Mutating a minibinder against an Actinomycetes tetratricopeptide repeat protein

The target is a tetratricopeptide repeat protein from Actinomycetes, possibly a single domain of it: MFNPDVISSLALDWTGDPYGRFRWAEGLFAQKKYREAARELQALIAEVSDDLDVRHGLLDARLLLARAQYHAAHLTRAEETCRQILADHPTEAYAALLLGRSLERQSRRDEAALVMARARALGAEV

The starting binder is: PLDPAPVAEVAEYAEQEYRRRGRASSFELVLFRRFLLRAADRFSGEPRFRDLAERFRRWARDL

Predicted structure:
């Protein structure tokens, strides 16, 4: 299992190496430690968001963040993350699906129905 | 100067992650490439790790 302290011993950047941190967050998610995974992902995304080389891959990280927030029952945060994803990636069917499910769990039935119709139109299976 | 034991641990870790690259997301590959290049730069400062540094650079090119 990856240990972030090994990467830190190479005197890499002050916050540890971003690759190791992302792999750690994925491990937390796999262990169903969703609140911790969301916390790590949010911090990592904020740290790397102004790096032009990584901006193109941020969709994958933001989708995992939204999933972690949803499973942690942080439903308004998951909703916000999904809307941010859809603002940048209007055809991302999974973000629309997760947004709709977040709204359903918040008992916002009419809003959820609109978003679920969008997800179906984009090819998501509801 | 670098301690050989931590360097060997990083080399083993990097090889494991390289072998799984076909399952890695685009975000993982971008970050992994940067990790490999940073580690290679650090290893290049010592002749005894020059071959390891070149291996990491080759892997970064192949991702």
């Amino acid at each position: 299992m990856f240990n972030p302290d090994v990467i830190s011993s190479l005197a890499l950047d002050w916050t540890g190496d971003p690759y190791g941190r992302f792999r750690w967050a994925e491990g937390l998610f796999a262990q169903k430690k969703y609140r911790e995974a969301a916390r790590e992902l949010q911090a990592l995304i904020a740290e790397v968001s102004d790096d032009l080389d990584v901006r193109h891959g941020l969709l994958d990280a933001r989708l995992l963040l939204a999933r972690a927030q949803y499973h942690a029952a942080h439903l308004t945060r998951a909703e916000e993350t999904c809307r941010q994803i859809l603002a940048d990636h209007p055809t991302e069917a999974y973000a629309a699906l997760l947004l709709g499910r977040s709204l359903e769990r918040q008992s916002r039935r009419d809003e959820a129905a609109l978003v679920m119709a969008r997800a179906r139109a984009l090819g998501a299976e509801v | 100067p670098l301690d050989p034991a931590p360097v060997a641990e990083v080399a083993e870790y990097a090889e494991q992650e390289y072998r799984r690259r076909g399952r890695a997301s685009s975000f993982e590959l971008v970050l992994f490439r940067r990790f490999l290049l940073r580690a290679a730069d650090r290893f290049s400062g010592e002749p005894r790790f020059r071959d390891l540094a070149e291996r990491f650079r080759r892997w970064a090119r192949d991702l």

Every structure and every effect on binding here comes from computation, not experiment.

1. The first candidate makes L31E and F32A in helix 2 of the starting binder, our initial reference. L31 rests against the target's P18, Y19, F22 and V54, and F32 against its Y19. When you put both mutations in, predicted affinity falls sharply. No reliable pose emerges, plausibly because a carboxylate now faces a hydrophobic patch and a neighbouring ring is gone.

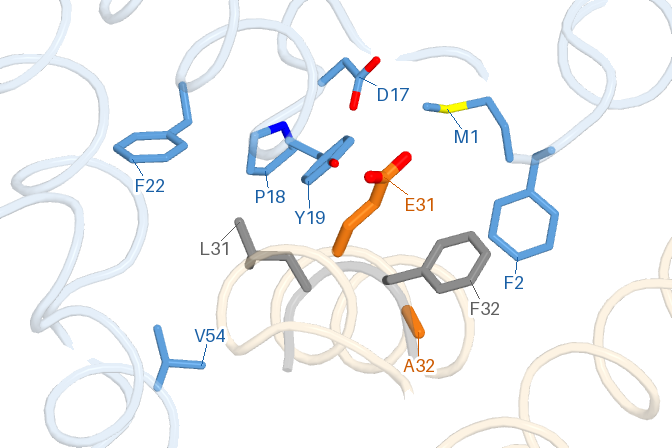
L31E and F32A near target P18, Y19 and F22, with old side chains gray, new ones orange and target residues blue. Each close-up shows one of several predicted models, with close polar atoms joined by dashes; the text follows the consensus of the predictions, so the two can differ.

2. Next come S26T, E28A, R34F and R42I. S26 grazes target D60, E28 pairs with target R23 but lies near its like-charged E26, R34 pairs with target D51, and R42 brushes target L10. With these mutations, the modelled binder appears to bind about as tightly, and the reference stays. Both salt bridges go, perhaps offset as T26 makes a backbone hydrogen bond to target D60, F34 meets target D53 and V54, and I42 reaches target L12 and W14.

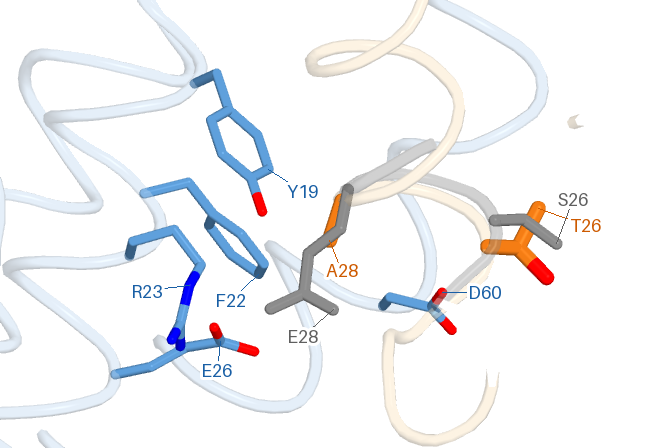
E28A and S26T near target F22, R23, E26 and D60.

3. This candidate pairs E17D with F27Y. E17, in helix 1, hydrogen-bonds to target Y19 and forms a salt bridge with target R23. F27 sits among the target's F22, V54, G57, L58, D60 and A61. For this pair, the model expects binding to fall steeply, and it cannot place the binder with confidence. Aspartate may be too short, or the added hydroxyl may suit the largely apolar pocket poorly.

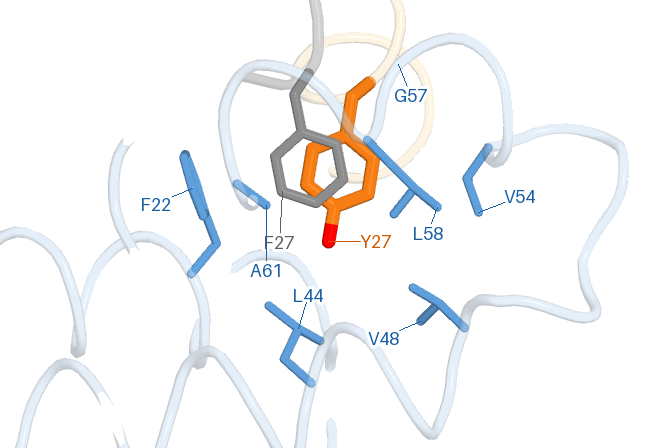
F27Y among target F22, L44, V48 and L58.

4. Here we have E9Y, E17K, R38E and R42Q. The old residues touch, respectively, the target's V6, its Y19 and R23, its L12 and, faintly, its L10. This variant's predicted grip is far looser than before, with no dependable pose. Lysine facing target R23 is a reasonable suspect, since it would turn attraction into repulsion.

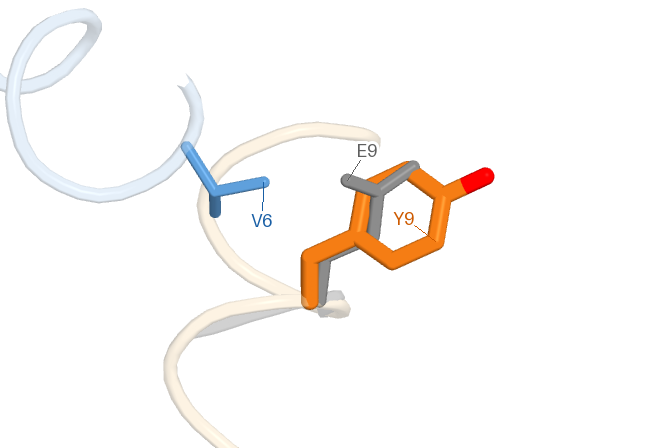
E9Y beside target V6, with the variant laid onto the reference pose.

5. S25R changes a loop residue that skims target D60, and L31Q changes the leucine on the target's P18, Y19, F22 and V54. Due to these mutations, the computed interaction is badly undermined. No convincing complex forms. Glutamine is neutral, so polarity alone may be unwelcome on that patch, although the arginine could contribute.

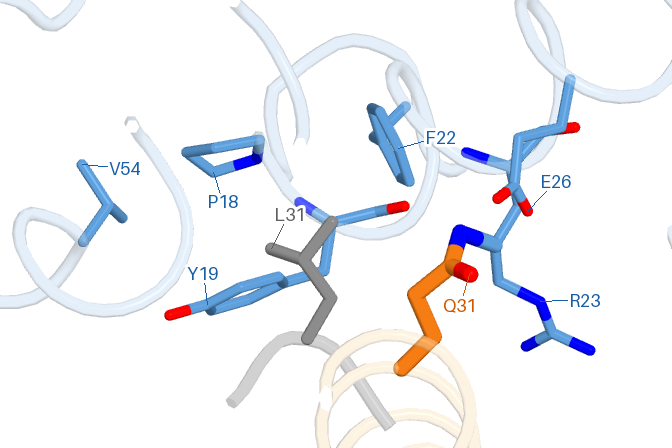
L31Q near target P18, Y19, F22 and V54.

6. Now take E9R and A39F. E9 leans on target V6, while A39, in helix 2, has no consistent partner. If these mutations were made, binding would probably be improved, according to the model, so this becomes the reference. F39 lies against target W14, which R9 only grazes. New aromatic packing is the likelier explanation, but neither mutation is tested alone.

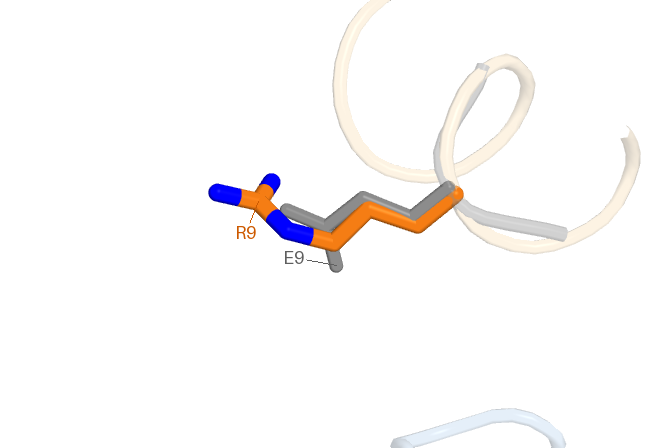
E9R, with the old binder laid onto the new pose and no target residue close enough to draw.

7. On that background come Y13F and R34Q. Y13 contacts target W14 and Y19, while R34 pairs with target D51 and D53 and touches its V54. When you put these in, predicted affinity roughly holds, and neither is kept. F13 meets target F2 and Y19, Q34 hydrogen-bonds to target D51, and binder F39 picks up target D17. The hydroxyl and the salt bridges seem dispensable, at least together.

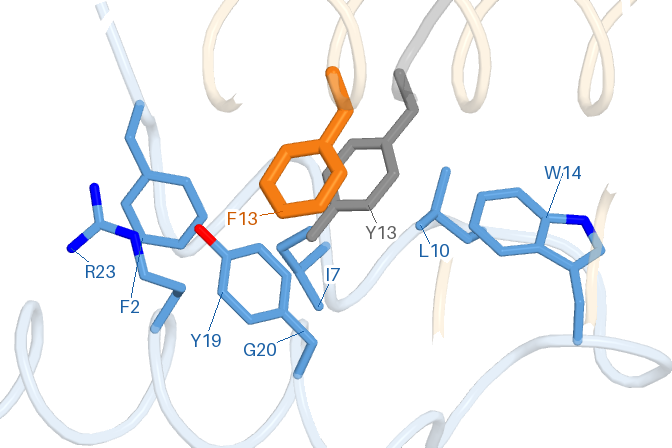
Y13F near target F2, W14 and Y19.

8. This candidate combines V10I, F27R, L31W and F32L. V10 touches target W14, F27 fills the pocket by target F22 and L58, and L31 and F32 both meet target Y19. With these mutations, the modelled binder appears to bind far less tightly, and its placement is uncertain. A charge in the pocket and a bulky indole nearby are the likely problems.

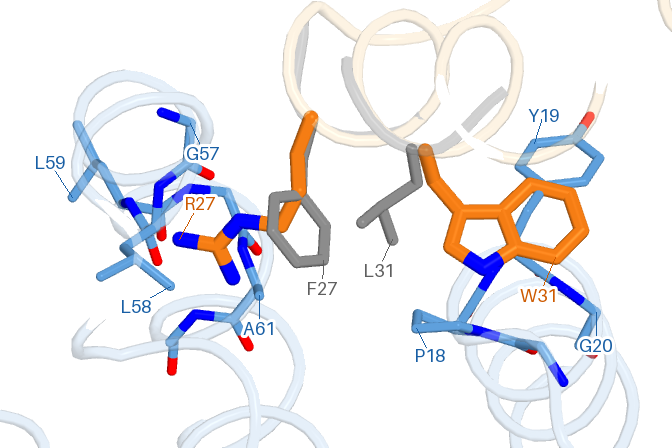
F27R and L31W near target P18, Y19, L58 and A61, with the variant laid onto the reference pose.

9. E28G, F32L, R34Q and R38K all lie in helix 2. E28 touches target F22 and sits by its R23 and E26, F32 contacts target Y19, R34 pairs with target D51 and D53, and R38 engages target T15 and D17. For this set, the model expects binding to rise, making it the new reference. L32 stays on target Y19, Q34 hydrogen-bonds to target D51, and K38 keeps the bridge to target D17. G28 makes little contact, but binder F27 gains target L44, S26 a backbone hydrogen bond to target D60, and E17 packing against target R23. Removing bulk and charge near target E26 may let the helix seat better, though the credit belongs to the set.

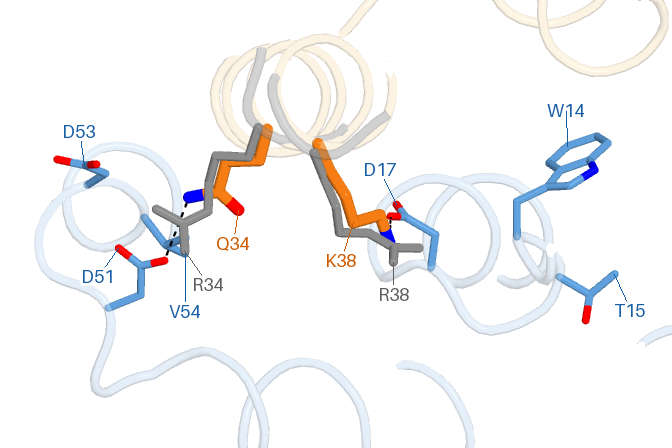
R34Q and R38K near target T15, D17, D51 and D53.

10. Next are V10A, E17D, R20L and K38R. V10 contacts target L12 and W14, E17 holds target Y19 and R23, R20 lies against that same arginine, and K38 pairs with target D17. The variant's predicted grip is much looser than before. The pose shifts, and although binder D17 and R38 keep their salt bridges, A10 and L20 have no steady partners. Target Y19 loses both its hydrogen bond from position 17 and its contact with binder Y13. Charge pairing apparently cannot replace helix 1 packing.

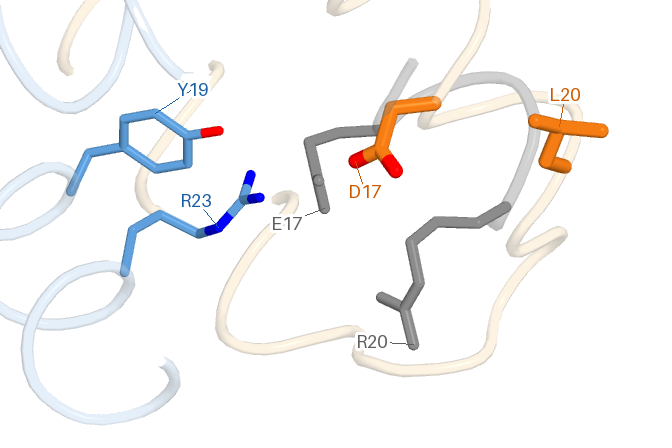
E17D and R20L near target Y19 and R23.

11. V30A trims a valine resting on target V54, while L31W enlarges the leucine on target P18, Y19 and F22. Due to this pair, the computed interaction is severely undermined. There is no trustworthy pose to inspect, but tryptophan may be too large here, and alanine too small to keep the valine's contact.

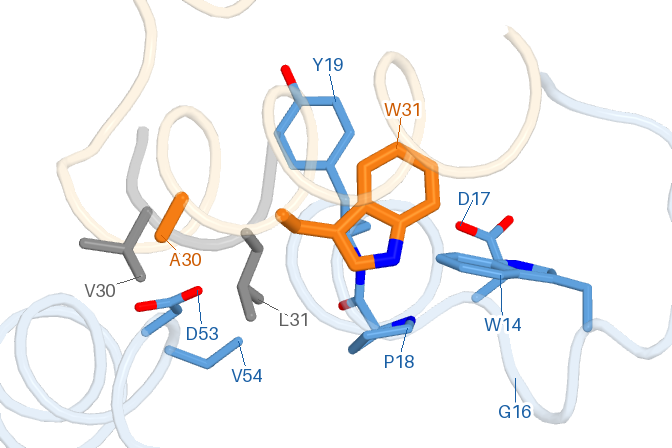
L31W and V30A near target P18, Y19 and V54.

12. This candidate carries Y13H, E17K, F27L and Q34R. Y13 lies on target W14 and Y19, E17 on target Y19 and R23, F27 in its pocket, and Q34 by target D51. If these were made, binding would probably be heavily compromised, the model predicts. No clear docking results. Arginine at 34 served in earlier references, so suspicion falls on the others, especially the charge reversal and the smaller pocket residue.

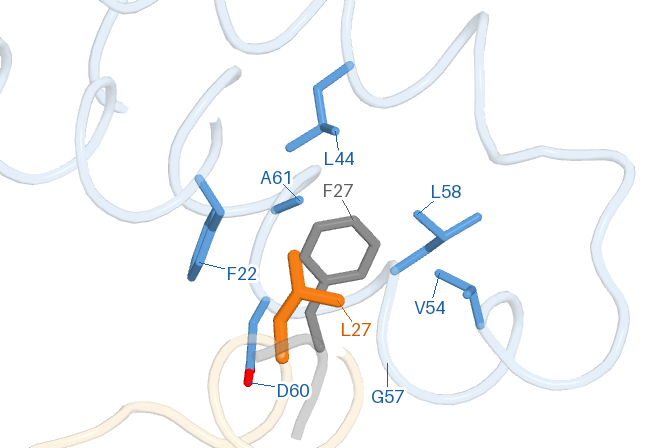
F27L among target F22, L44, V54 and L58.

13. Now come L2Y, E17A, R20L and L31I. L2, in a loop, brushes target L12, E17 and R20 both meet target R23, and E17 and L31 both meet target Y19. When you put these in, predicted affinity drops a long way, leaving the pose unresolved. Alanine cannot make the glutamate's polar contacts, and β-branched isoleucine may fit differently from leucine.

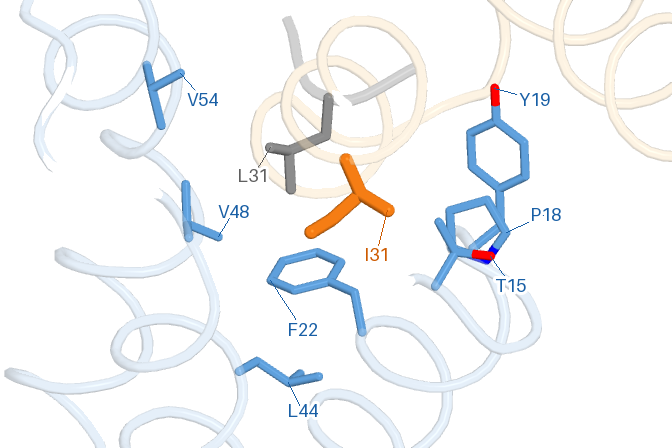
L31I near target P18, Y19 and F22.

14. Here the mutations are V10I, E17V, G28M and V30L. V10 touches target L12 and W14, E17 target Y19 and R23, and V30 target V54, while G28 skims target Y19 and F22. With these, the modelled binder appears to bind much less tightly. No pose is credible, so the cause is uncertain: losing the glutamate could do it, as could crowding from the larger side chains.

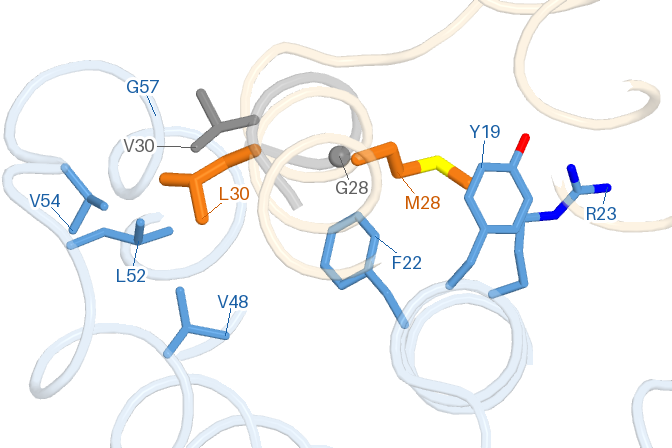
V30L and G28M near target Y19, F22 and V54.

15. This candidate joins F27L to K38T. F27 contacts the target's F22, L44, V48, V54, G57, L58 and A61, and K38 pairs with target D17. For these mutations, the model expects binding to fall sharply. L27 gains a backbone hydrogen bond to target D60 but misses the target's L44, V48, V54 and L58, and T38 loses the salt bridge. Binder V10, Y13 and F35 leave target W14 as helix 1 picks up target F2 and L10. An underfilled pocket and the lost charge pair may both matter.

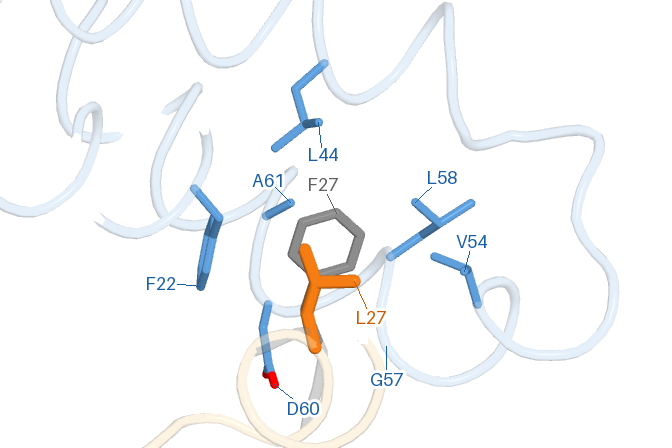
F27L with target F22, L44, G57 and A61.

16. Consider P6T, Y13M, V30I and L31D. P6 rests on target L12, Y13 on target W14 and Y19, V30 on target V54, and L31 on target P18, Y19 and F22. This variant's predicted grip is far looser than before, with no well-defined complex. An acid on the hydrophobic patch is again the simplest reading, though the other mutations may add to it.

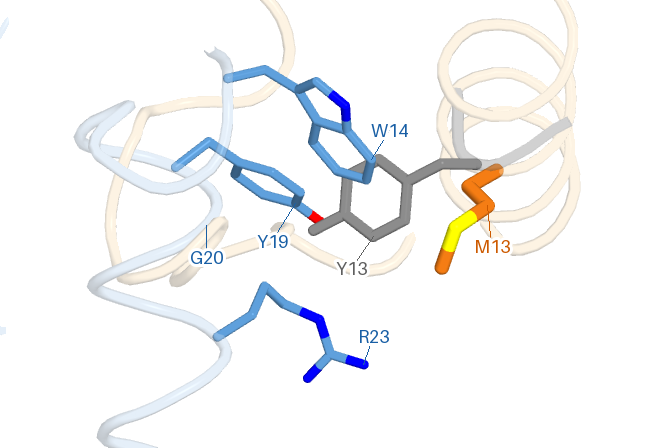
Y13M near target W14 and Y19, with the variant laid onto the reference pose.

The best design is candidate 9, which carries E9R, E28G, F32L, R34Q, R38K and A39F. Its modelled interface is confident, and it is predicted to bind far better than the start.

Its sequence is: PLDPAPVARVAEYAEQEYRRRGRASSFGLVLLRQFLLKFADRFSGEPRFRDLAERFRRWARDL

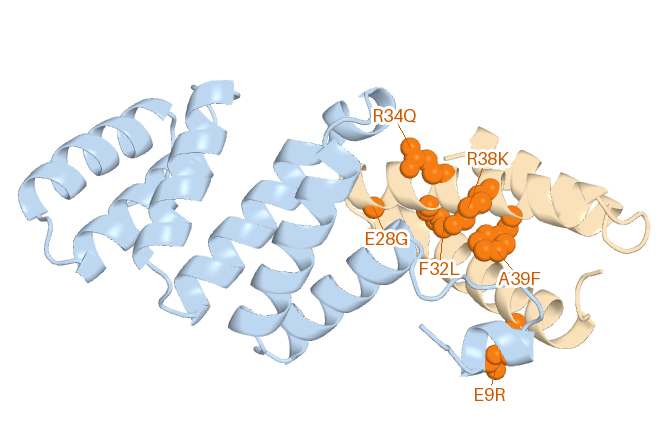
The final complex, with the target pale blue, the binder pale orange and side chains that differ from the start as orange spheres.

For this target, the predictions favor a hydrophobic centre on binder helix 2: phenylalanine at 27 in the pocket lined by target F22, L44, V48 and L58, and leucine at 31 on target P18, Y19 and F22. They also favor glutamate at binder position 17, long enough to engage both target Y19 and R23, and apolar or aromatic side chains at 10, 13, 35 and 39 around target W14. At the edges, the best binder has glycine at 28, a hydrogen-bond donor at 34 for target D51, and a positive charge at 38 for target D17.

The predictions argue against polar or differently shaped residues at binder positions 27 and 31, and against shortening, neutralising or reversing the charge of E17. Every candidate altering one of these positions fares far worse in the model, although always alongside other mutations, so their individual importance remains an inference.